# A minibinder against Synechococcus ureidoglycolate hydrolase

The starting design is a helical minibinder of 93 residues, set against ureidoglycolate hydrolase from an unclassified Synechococcus (the target sequence may be a single domain). All structures and effects on binding come from a model's predictions of the interface, not from measurement.

Target: MAAAVAAPLALQRCEIGCAAGAMTTPLTLHPVALDSPGLAACCSAIAATADSTPFGPADARLELSAGTPRFYVMELQQRSAAAVEKITQHRQVTQCLASADGKPFWIALASPLEDGATIAAARVQLVRVNPGEAIALHRCTWHAGPYFLEPTARFFNLELSDTNITDHHTRPLDRPLRLELR

Starting design: MRKIELDENDIEMAMKVADFLERAVEIAEENAGDPARRKRELKKLSRQFQRENADSLNDLKIGLRRLEAYNEQVGAPLTPEQKRTVELLLALR

In silico complex, binder last:
């Protein structure tokens, strides 16, 4: 069994984790609206429009051609927003998320241009996504979430069939985040 | 298929799984003569693991799928026994 899973040295992680955690207080993030101009590097807002509105510059541009698109309902358990320590990117897809429960949700985002072994917490923004909206995460956007207030939540999730297998890249933040879910 | 490159998060997940499996083997050996007790103690271990990893359980399940696919990629696919163990971990709530 151990041979099927990488068998790294557990002792080293325990020593590092204990010391580092005791010295760092979280950076608190307050949400911005999905249509905030400061989010342009990270995401596109998808909001209601008239059925007659033609495709144009206001539409999110979706990069889906690197694999088989997968559109499904993702169910998640609530997770703590008190000390977020890791952040993830997908490099091959524009992932879209929207509440399937008619509830708001929050995502912490950092620009695709961030590319260190550790991602700077000071470069992270928190965004609120309201019911009836979707967020399109640009390729390589760092994100943590979705976060939500209910014990469980469901999301319409558009990505590729292999996003969580071959295209799931996670790095630590240099400081924990506390996310205010307002 | 795209190449899977394990990151530091994957190694952390692998360490958690290895610790769980090592403890599960110990319980199986300690209770070799008592199948009912063995089952109870393994359930107890699973609940403890679930409590200790509650905030990362979804990420753990994603990590297990990635590690499984990585083993396929490097020509070391899981044995039937290893697959049963992975399915046990994936069934945690």
């Amino acid at each position: 069994m151990a041979a099927a899973v990488a068998a790294p040295l557990a002792l080293q992680r325990c020593e590092i984790g204990c010391a580092a955690g005791a010295m760092t207080t979280p950076l608190t993030l307050h949400p911005v609206a999905l249509d905030s101009p400061g989010l342009a590097a990270c995401c596109s807002a998808i909001a209601a429009t008239a059925d007659s509105t033609p495709f144009g510059p206001a539409d999110a541009r979706l990069e889906l051609s690197a694999g088989t698109p997968r559109f499904y309902v993702m169910e998640l358990q609530q997770r703590s927003a008190a000390a977020v320590e890791k952040i993830t990117q997908h490099r091959q897809v524009t992932q879209c998320l929207a509440s399937a429960d008619g509830k708001p949700f929050w995502i912490a985002l950092a620009s695709p241009l961030e590319d260190g072994a550790t991602i700077a917490a000071a470069r992270v923004q928190l965004v609120r996504v309201n019911p009836g909206e979707a967020i399109a995460l640009h390729r390589c956007t760092w994100h943590a979430g979705p976060y939500f207030l209910e014990p469980t939540a469901r999301f319409f999730n558009l990505e590729l069939s292999d996003t969580n297998i071959t295209d799931h890249h996670t790095r630590p933040l240099d400081r924990p985040l506390r996310l205010e879910l307002r | 298929m795209r190449k899977i490159e394990l990151d530091e998060n994957d190694i952390e997940m692998a360490m958690k799984v290895a610790d769980f499996l090592e403890r599960a083997v110990e319980i199986a050996e300690e209770n070799a003569g008592d199948p009912a007790r063995r089952k109870r103690e393994l359930k107890k271990l699973s609940r403890q693991f679930q409590r200790e990893n509650a905030d990362s359980l979804n990420d753990l399940k994603i990590g297990l799928r990635r590690l499984e696919a990585y083993n396929e990629q490097v020509g070391a696919p899981l044995t039937p026994e290893q697959k049963r163990t992975v399915e046990l971990l994936l069934a945690l709530r």

The binder's opening loop lies over target T166 and hydrogen-bonds to the backbone of target T170. On binder helix 1, N9 and E12 meet target K86, while M15 rests on target A10 and R13. Binder helix 3 lays N58, I62, R65 and R66 across target L76, N164, I165 and H168. Each mutant is made by editing the working design, meaning the best binder so far, and is compared with it.

## The target's N-terminal helix and K86

What do E8→L, A14→G, L67→F and Q82→F do together?

Result: They are predicted to impair binding. Binder A14, L67 and Q82 lightly touch the target's first few residues, but none of the four replacements holds a steady contact, and the binder shifts. Glycine may also loosen helix 1, though no single edit can be blamed.

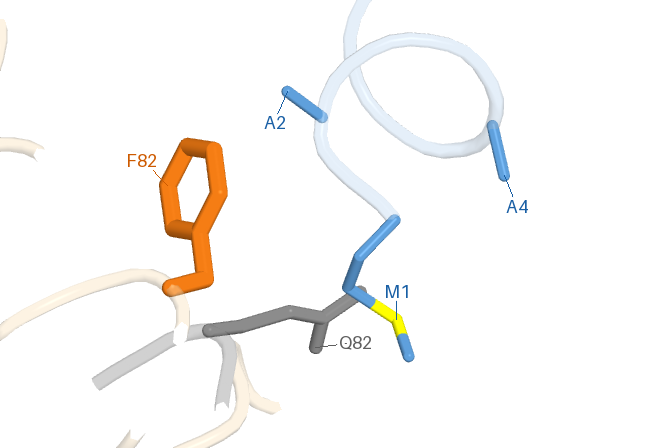
Q82→F near target M1, A2 and A4, with the old side chain gray, the new one orange and target residues blue. Only one of the repeated predictions is pictured each time, with dashes for its possible hydrogen bonds; a bond that most other predictions lack is treated as absent in the text.

How does N71→D fare on helix 3?

Result: It is predicted to be harmless, but brings no gain and is not kept. As the pose shifts, a glancing contact with target A4 and V5 gives way to an equally faint one with target P8.

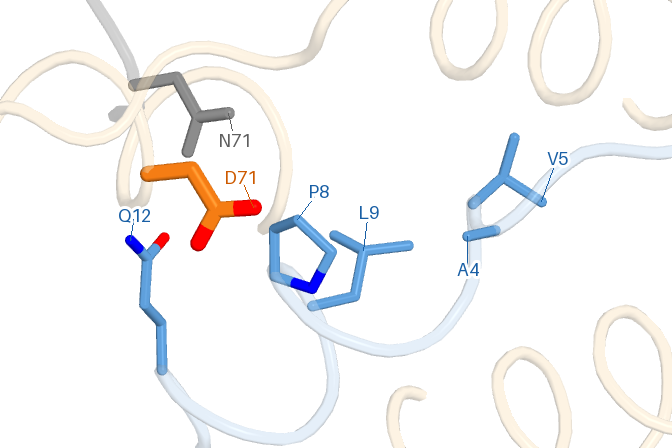
N71→D with target A4, V5, P8, L9 and Q12.

What follows from M13→E on helix 1?

Result: This edit is predicted to improve binding and enters the working design. Methionine has no steady partner, whereas glutamate forms a salt bridge with target K86, a likely source of the gain. The binder also resettles: its D7 trades the backbone of target T170 for a salt bridge with target R171, and its N9 loses a hydrogen bond to target K86.

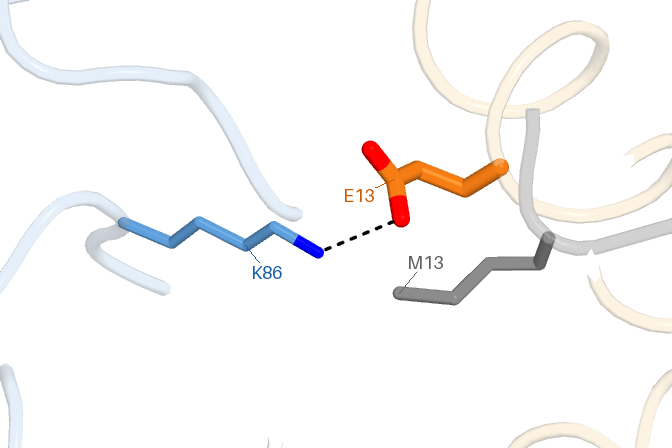
M13→E beside target K86, with the old binder laid onto the new pose.

How do K3→Q and A14→M compare with the working design?

Result: The calculation disfavors the pair. Binder position 3 grazes target T166 either way. Binder A14, however, sits against target L9, and methionine loses that contact, perhaps because it is too long to fit. In the shifted pose, binder N53 and D55 let go of target K86, although binder E12 pairs with it.

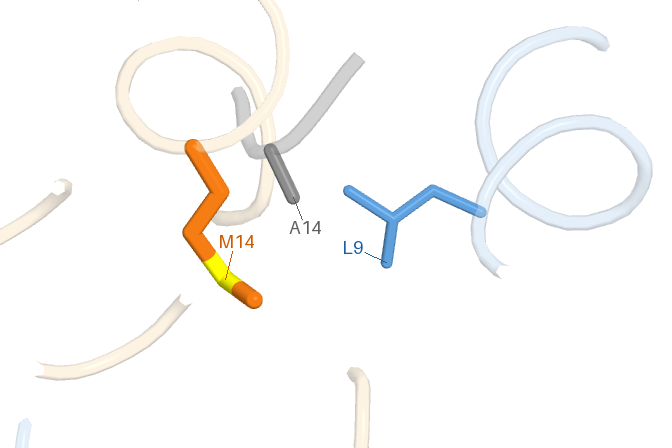
A14→M beside target L9.

What does L67→W do on its own?

Result: It is predicted to impair binding severely. Leucine rests on target V5, while tryptophan meets target A3 instead. The binder moves, bringing its K16 close to the like charge of target K86. The large ring probably cannot be accommodated where leucine sits.

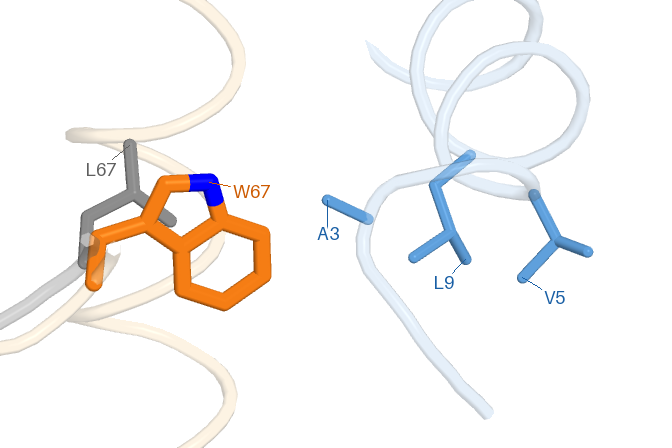
L67→W among target A3, V5 and L9.

## Target N164 to P172 and binder helix 1

What is the effect of N9→F with D10→E?

Result: The calculation favors this mutant, and both edits are carried forward. Binder N9 leans only on target R171, but phenylalanine spreads over target K86, T170, R171 and P172. Glutamate, one carbon longer than aspartate, turns a loose approach into a hydrogen bond with the backbone of target T170. The broader packing, the longer reach or both could explain the gain.

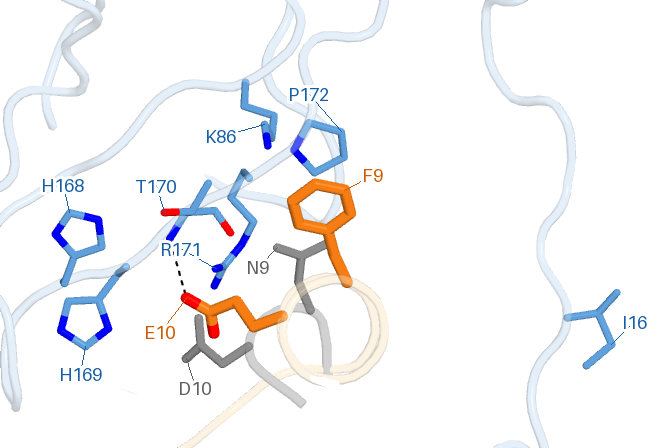
N9→F and D10→E with target K86, T170, R171 and P172.

How does a mutant with I4→E, E8→R, L21→V and L57→I fare?

Result: It is predicted to be very harmful. Binder position 4 exchanges packing against target T166 for a salt bridge with target R91, and positions 21 and 57 lose target V5 and Q77, respectively. The new arginine only brushes target E15. The pose shifts, parting binder R2 from target D162, and new hydrogen bonds from binder R66 apparently cannot compensate.

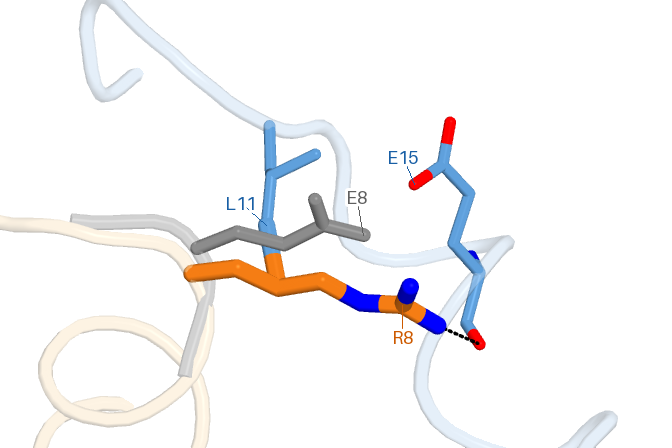
E8→R near target L11 and E15.

What happens with E8→S, E22→L, R65→E and R66→E?

Result: The set is strongly disfavored by the calculation. Both binder arginines lie against target I165, and R66 donates hydrogen bonds to the backbone of target I165 and H168. Glutamate at 66 still bonds to target H168 but loses those backbone bonds, as expected of a group that normally accepts hydrogen bonds. This may be the main cost, though binder position 22 also leaves target V5 as the pose moves.

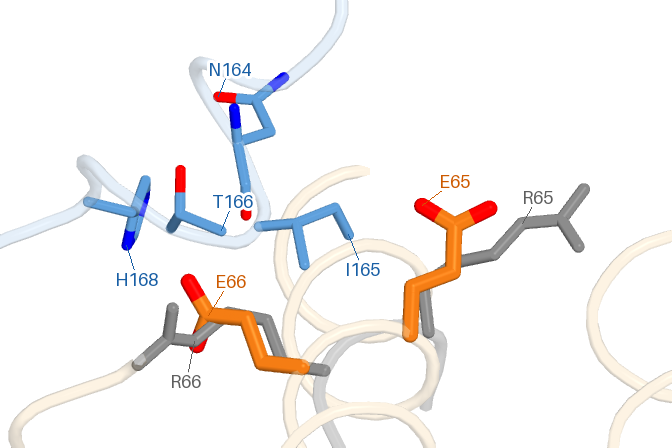
R66→E and R65→E with target N164, I165, T166 and H168.

What do L6→S, A18→V, V25→K and L78→F do as a group?

Result: They are predicted to impair binding greatly, leaving no reliable placement for the binder. Of the original residues only A18 reaches the target, skimming its V5, so the contacts do not explain the result. The edits may disturb the binder's own fold.

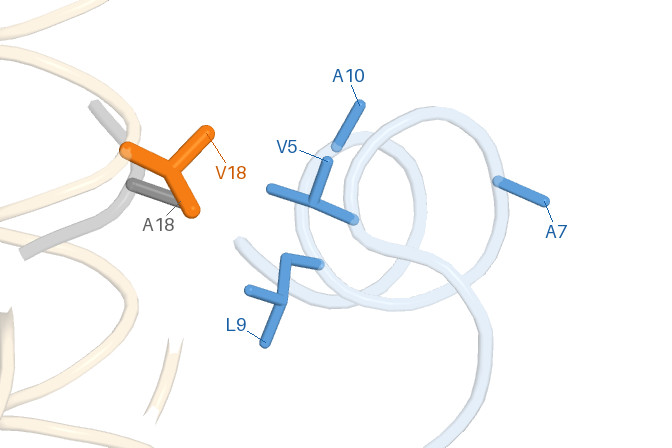
A18→V near target V5, A7, L9 and A10.

## Around target R13, R79 and D162

How do M15→A, A54→H, N58→Q and N71→A fare together?

Result: They are predicted to be helpful, and all four join the working design. Binder Q58 keeps the contact with target L76 and adds a hydrogen bond to target R79, plausibly through its extra length. Binder H54 settles against target E85, which alanine hardly reaches. Binder A15 still meets target R13, and position 71 stays peripheral. The credit cannot be assigned to any one edit.

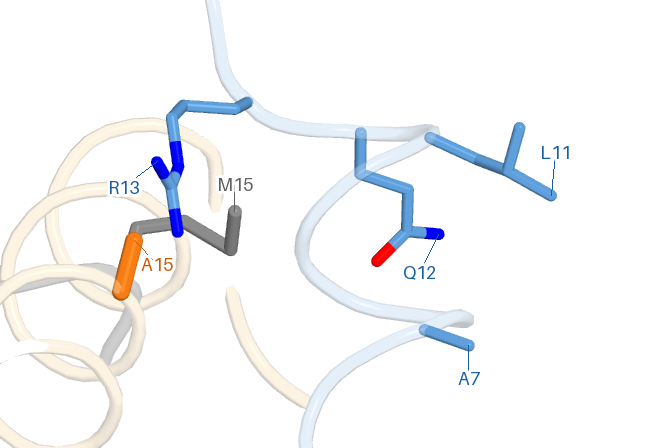
M15→A with target A7, L11, Q12 and R13.

What comes of R2→H, L6→V, E13→Y and A15→L?

Result: The calculation heavily disfavors this mutant. Histidine keeps most of arginine's contacts but not its salt bridge with target D162, and tyrosine gives up the one with target K86. Binder position 15 moves from target R13 to target A6 and L9, while position 6 remains marginal. The lost charge pairs are a plausible cause.

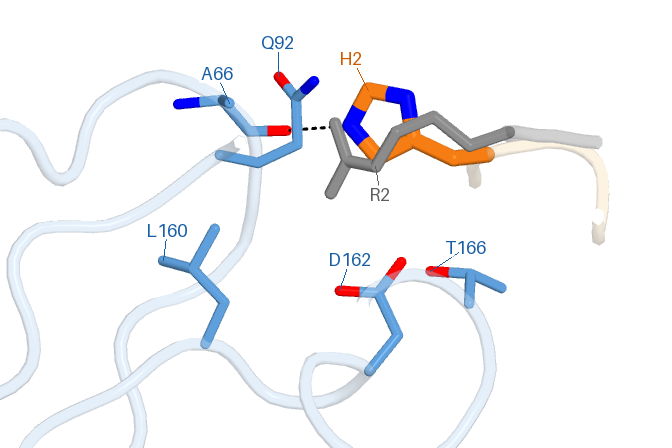
R2→H with target A66, Q92, D162 and T166.

What does D19→S do alone?

Result: Predicted binding is essentially unchanged, and the working design keeps D19. Serine loses the salt bridge with target R13, and binder E8, I11 and A14 lose packing contacts too. That bridge therefore seems dispensable, as charge pairs exposed to water often are.

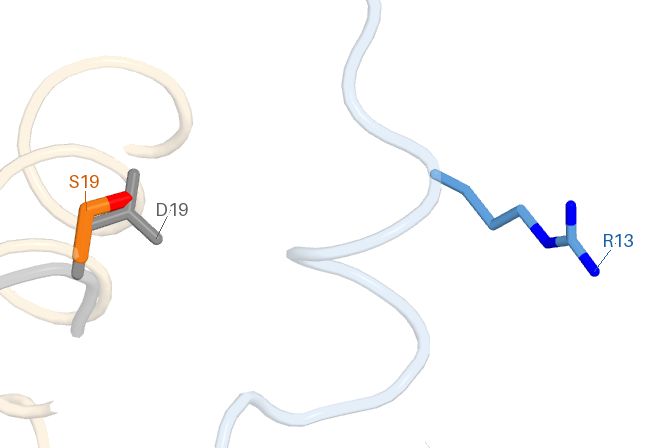
D19→S beside target R13.

How do R2→F, A18→E, I62→L and L78→I compare with the working design?

Result: This combination is predicted to be harmful. Phenylalanine lies against target A66 and Q92 but can supply neither arginine's hydrogen bond to the A66 backbone nor its salt bridge with target D162. Binder L62 preserves the contacts with target N164 and H168, binder E18 gains target L9, and position 78 loses only a faint touch. Suspicion falls on position 2, although binder N53 and S56 also lose hydrogen bonds.

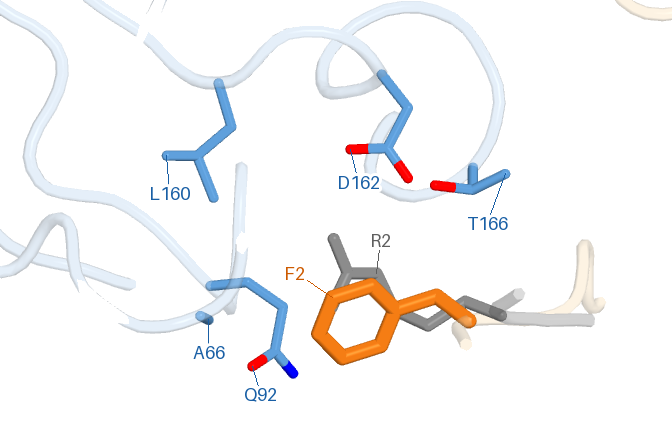
R2→F with target A66, Q92, D162 and T166.

What is the effect of R93→N at the binder's C-terminus?

Result: The calculation has no real preference, so R93 stays. Asparagine gives up a salt bridge with target E75 and only grazes target Q77. Binder D59 also parts from target R79, while binder Y70 gains target V5. Either the bridges contribute little or the new packing offsets them.

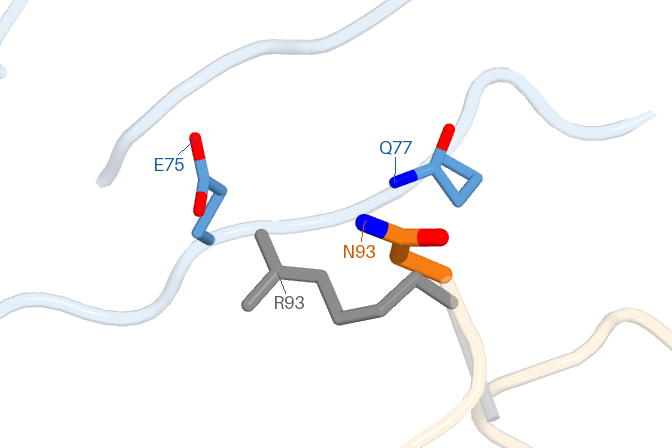
R93→N near target E75 and Q77.

What happens when I4→V accompanies D19→E?

Result: The pair is predicted to be harmless, without an advantage, and is not adopted. The shorter valine makes lighter contact with target T166. Glutamate keeps the negative charge yet loses the bridge to target R13, again suggesting that this pairing matters little.

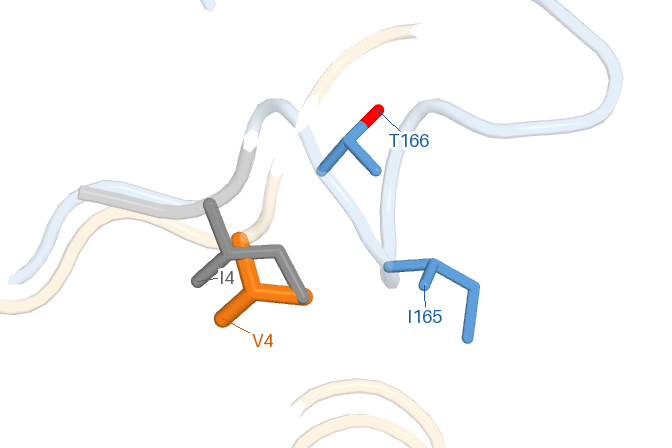
I4→V beside target I165 and T166.

## The binder's opening loop and helix 1

How does the binder respond to R2→P, E10→R, S56→A and V74→M?

Result: These edits are predicted to impair binding sharply, and no dependable pose emerges. In the working design, binder R2 holds target A66 and D162, binder E10 bonds to target T170, and binder S56 bonds to target R79, while V74 has no steady partner. Replacing several polar anchors at once may be the trouble.

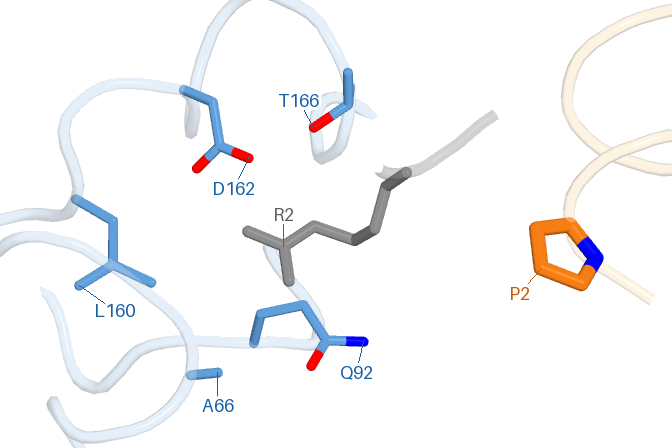
R2→P with target A66, Q92, D162 and T166, the mutant laid onto the working design's pose.

What do E10→K and D59→V do together?

Result: They are strongly disfavored by the calculation, which leaves the binder's position uncertain. Lysine cannot accept a backbone hydrogen bond from target T170 as glutamate can, and valine cannot pair with target R79. Since the R93→N mutant loses the latter bridge without penalty, position 10 is the likelier cause, though it is not tested alone.

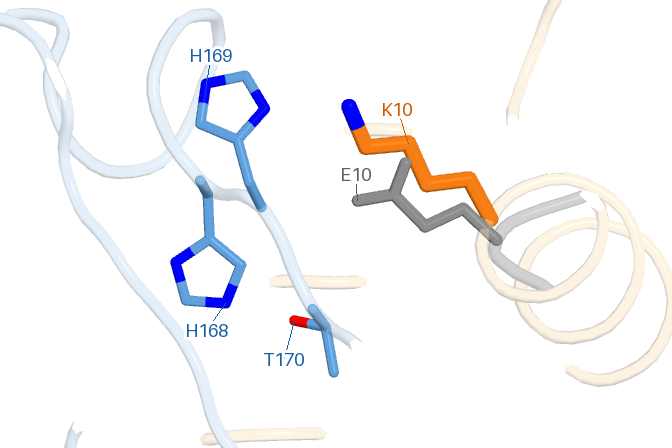
E10→K with target H168, H169 and T170, the mutant laid onto the working design's pose.

What follows from A14→G with A15→G?

Result: The pair is predicted to be very harmful, and the binder cannot be placed with any certainty. The alanines lie against target L9 and R13, respectively. Adjacent glycines remove those methyl groups and make the backbone more flexible, so they probably weaken both the packing and helix 1 itself.

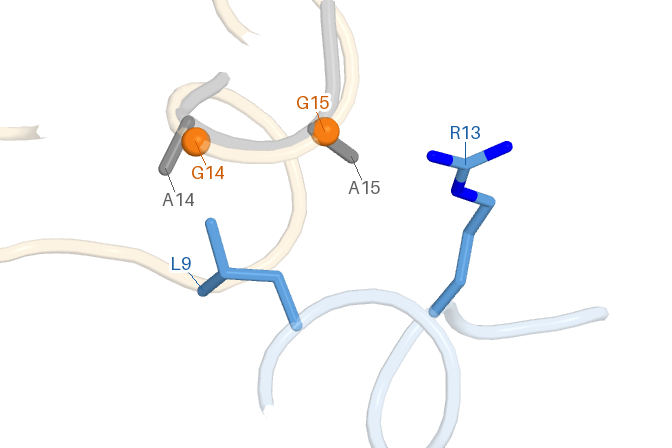
A15→G and A14→G with target L9 and R13, the mutant laid onto the working design's pose.

## What this target wants from a binder

The best design carries N9→F, D10→E, M13→E, M15→A, A54→H, N58→Q and N71→A. The calculation favors it over the start by a wide margin and models its interface with confidence.

Final design: MRKIELDEFEIEEAAKVADFLERAVEIAEENAGDPARRKRELKKLSRQFQRENHDSLQDLKIGLRRLEAYAEQVGAPLTPEQKRTVELLLALR

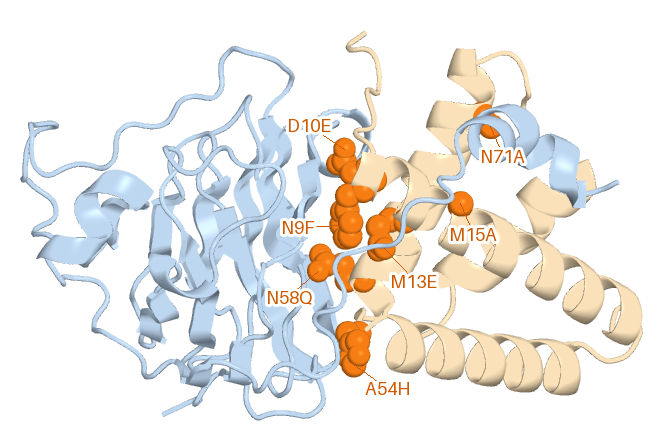
The whole final complex, with the target pale blue, the binder pale orange and side chains that differ from the start as orange spheres.

On binder helix 1, the predictions favor glutamate at 13 facing target K86, the only gain traced to a single edit. They also favor phenylalanine at 9, spread over target K86 and T170 to P172, together with glutamate at 10 reaching the target T170 backbone. Alanine, small and well suited to a helix, appears to fit binder positions 14 and 15 against target L9 and R13.

Elsewhere, on the evidence of combined edits, they favor arginine at binder position 2 for target A66 and D162, and arginines at 65 and 66 along target I165 and H168. Histidine at 54 and glutamine at 58 extend the binder's reach to target E85 and R79. The salt bridges from binder positions 19 and 93 appear optional.

The predictions argue against tryptophan at binder position 67, where leucine does far better. Less directly, they argue against reversing the charge at 10, 65 or 66, removing it at 2 or 13, and putting glycine or a long side chain at 14 or 15.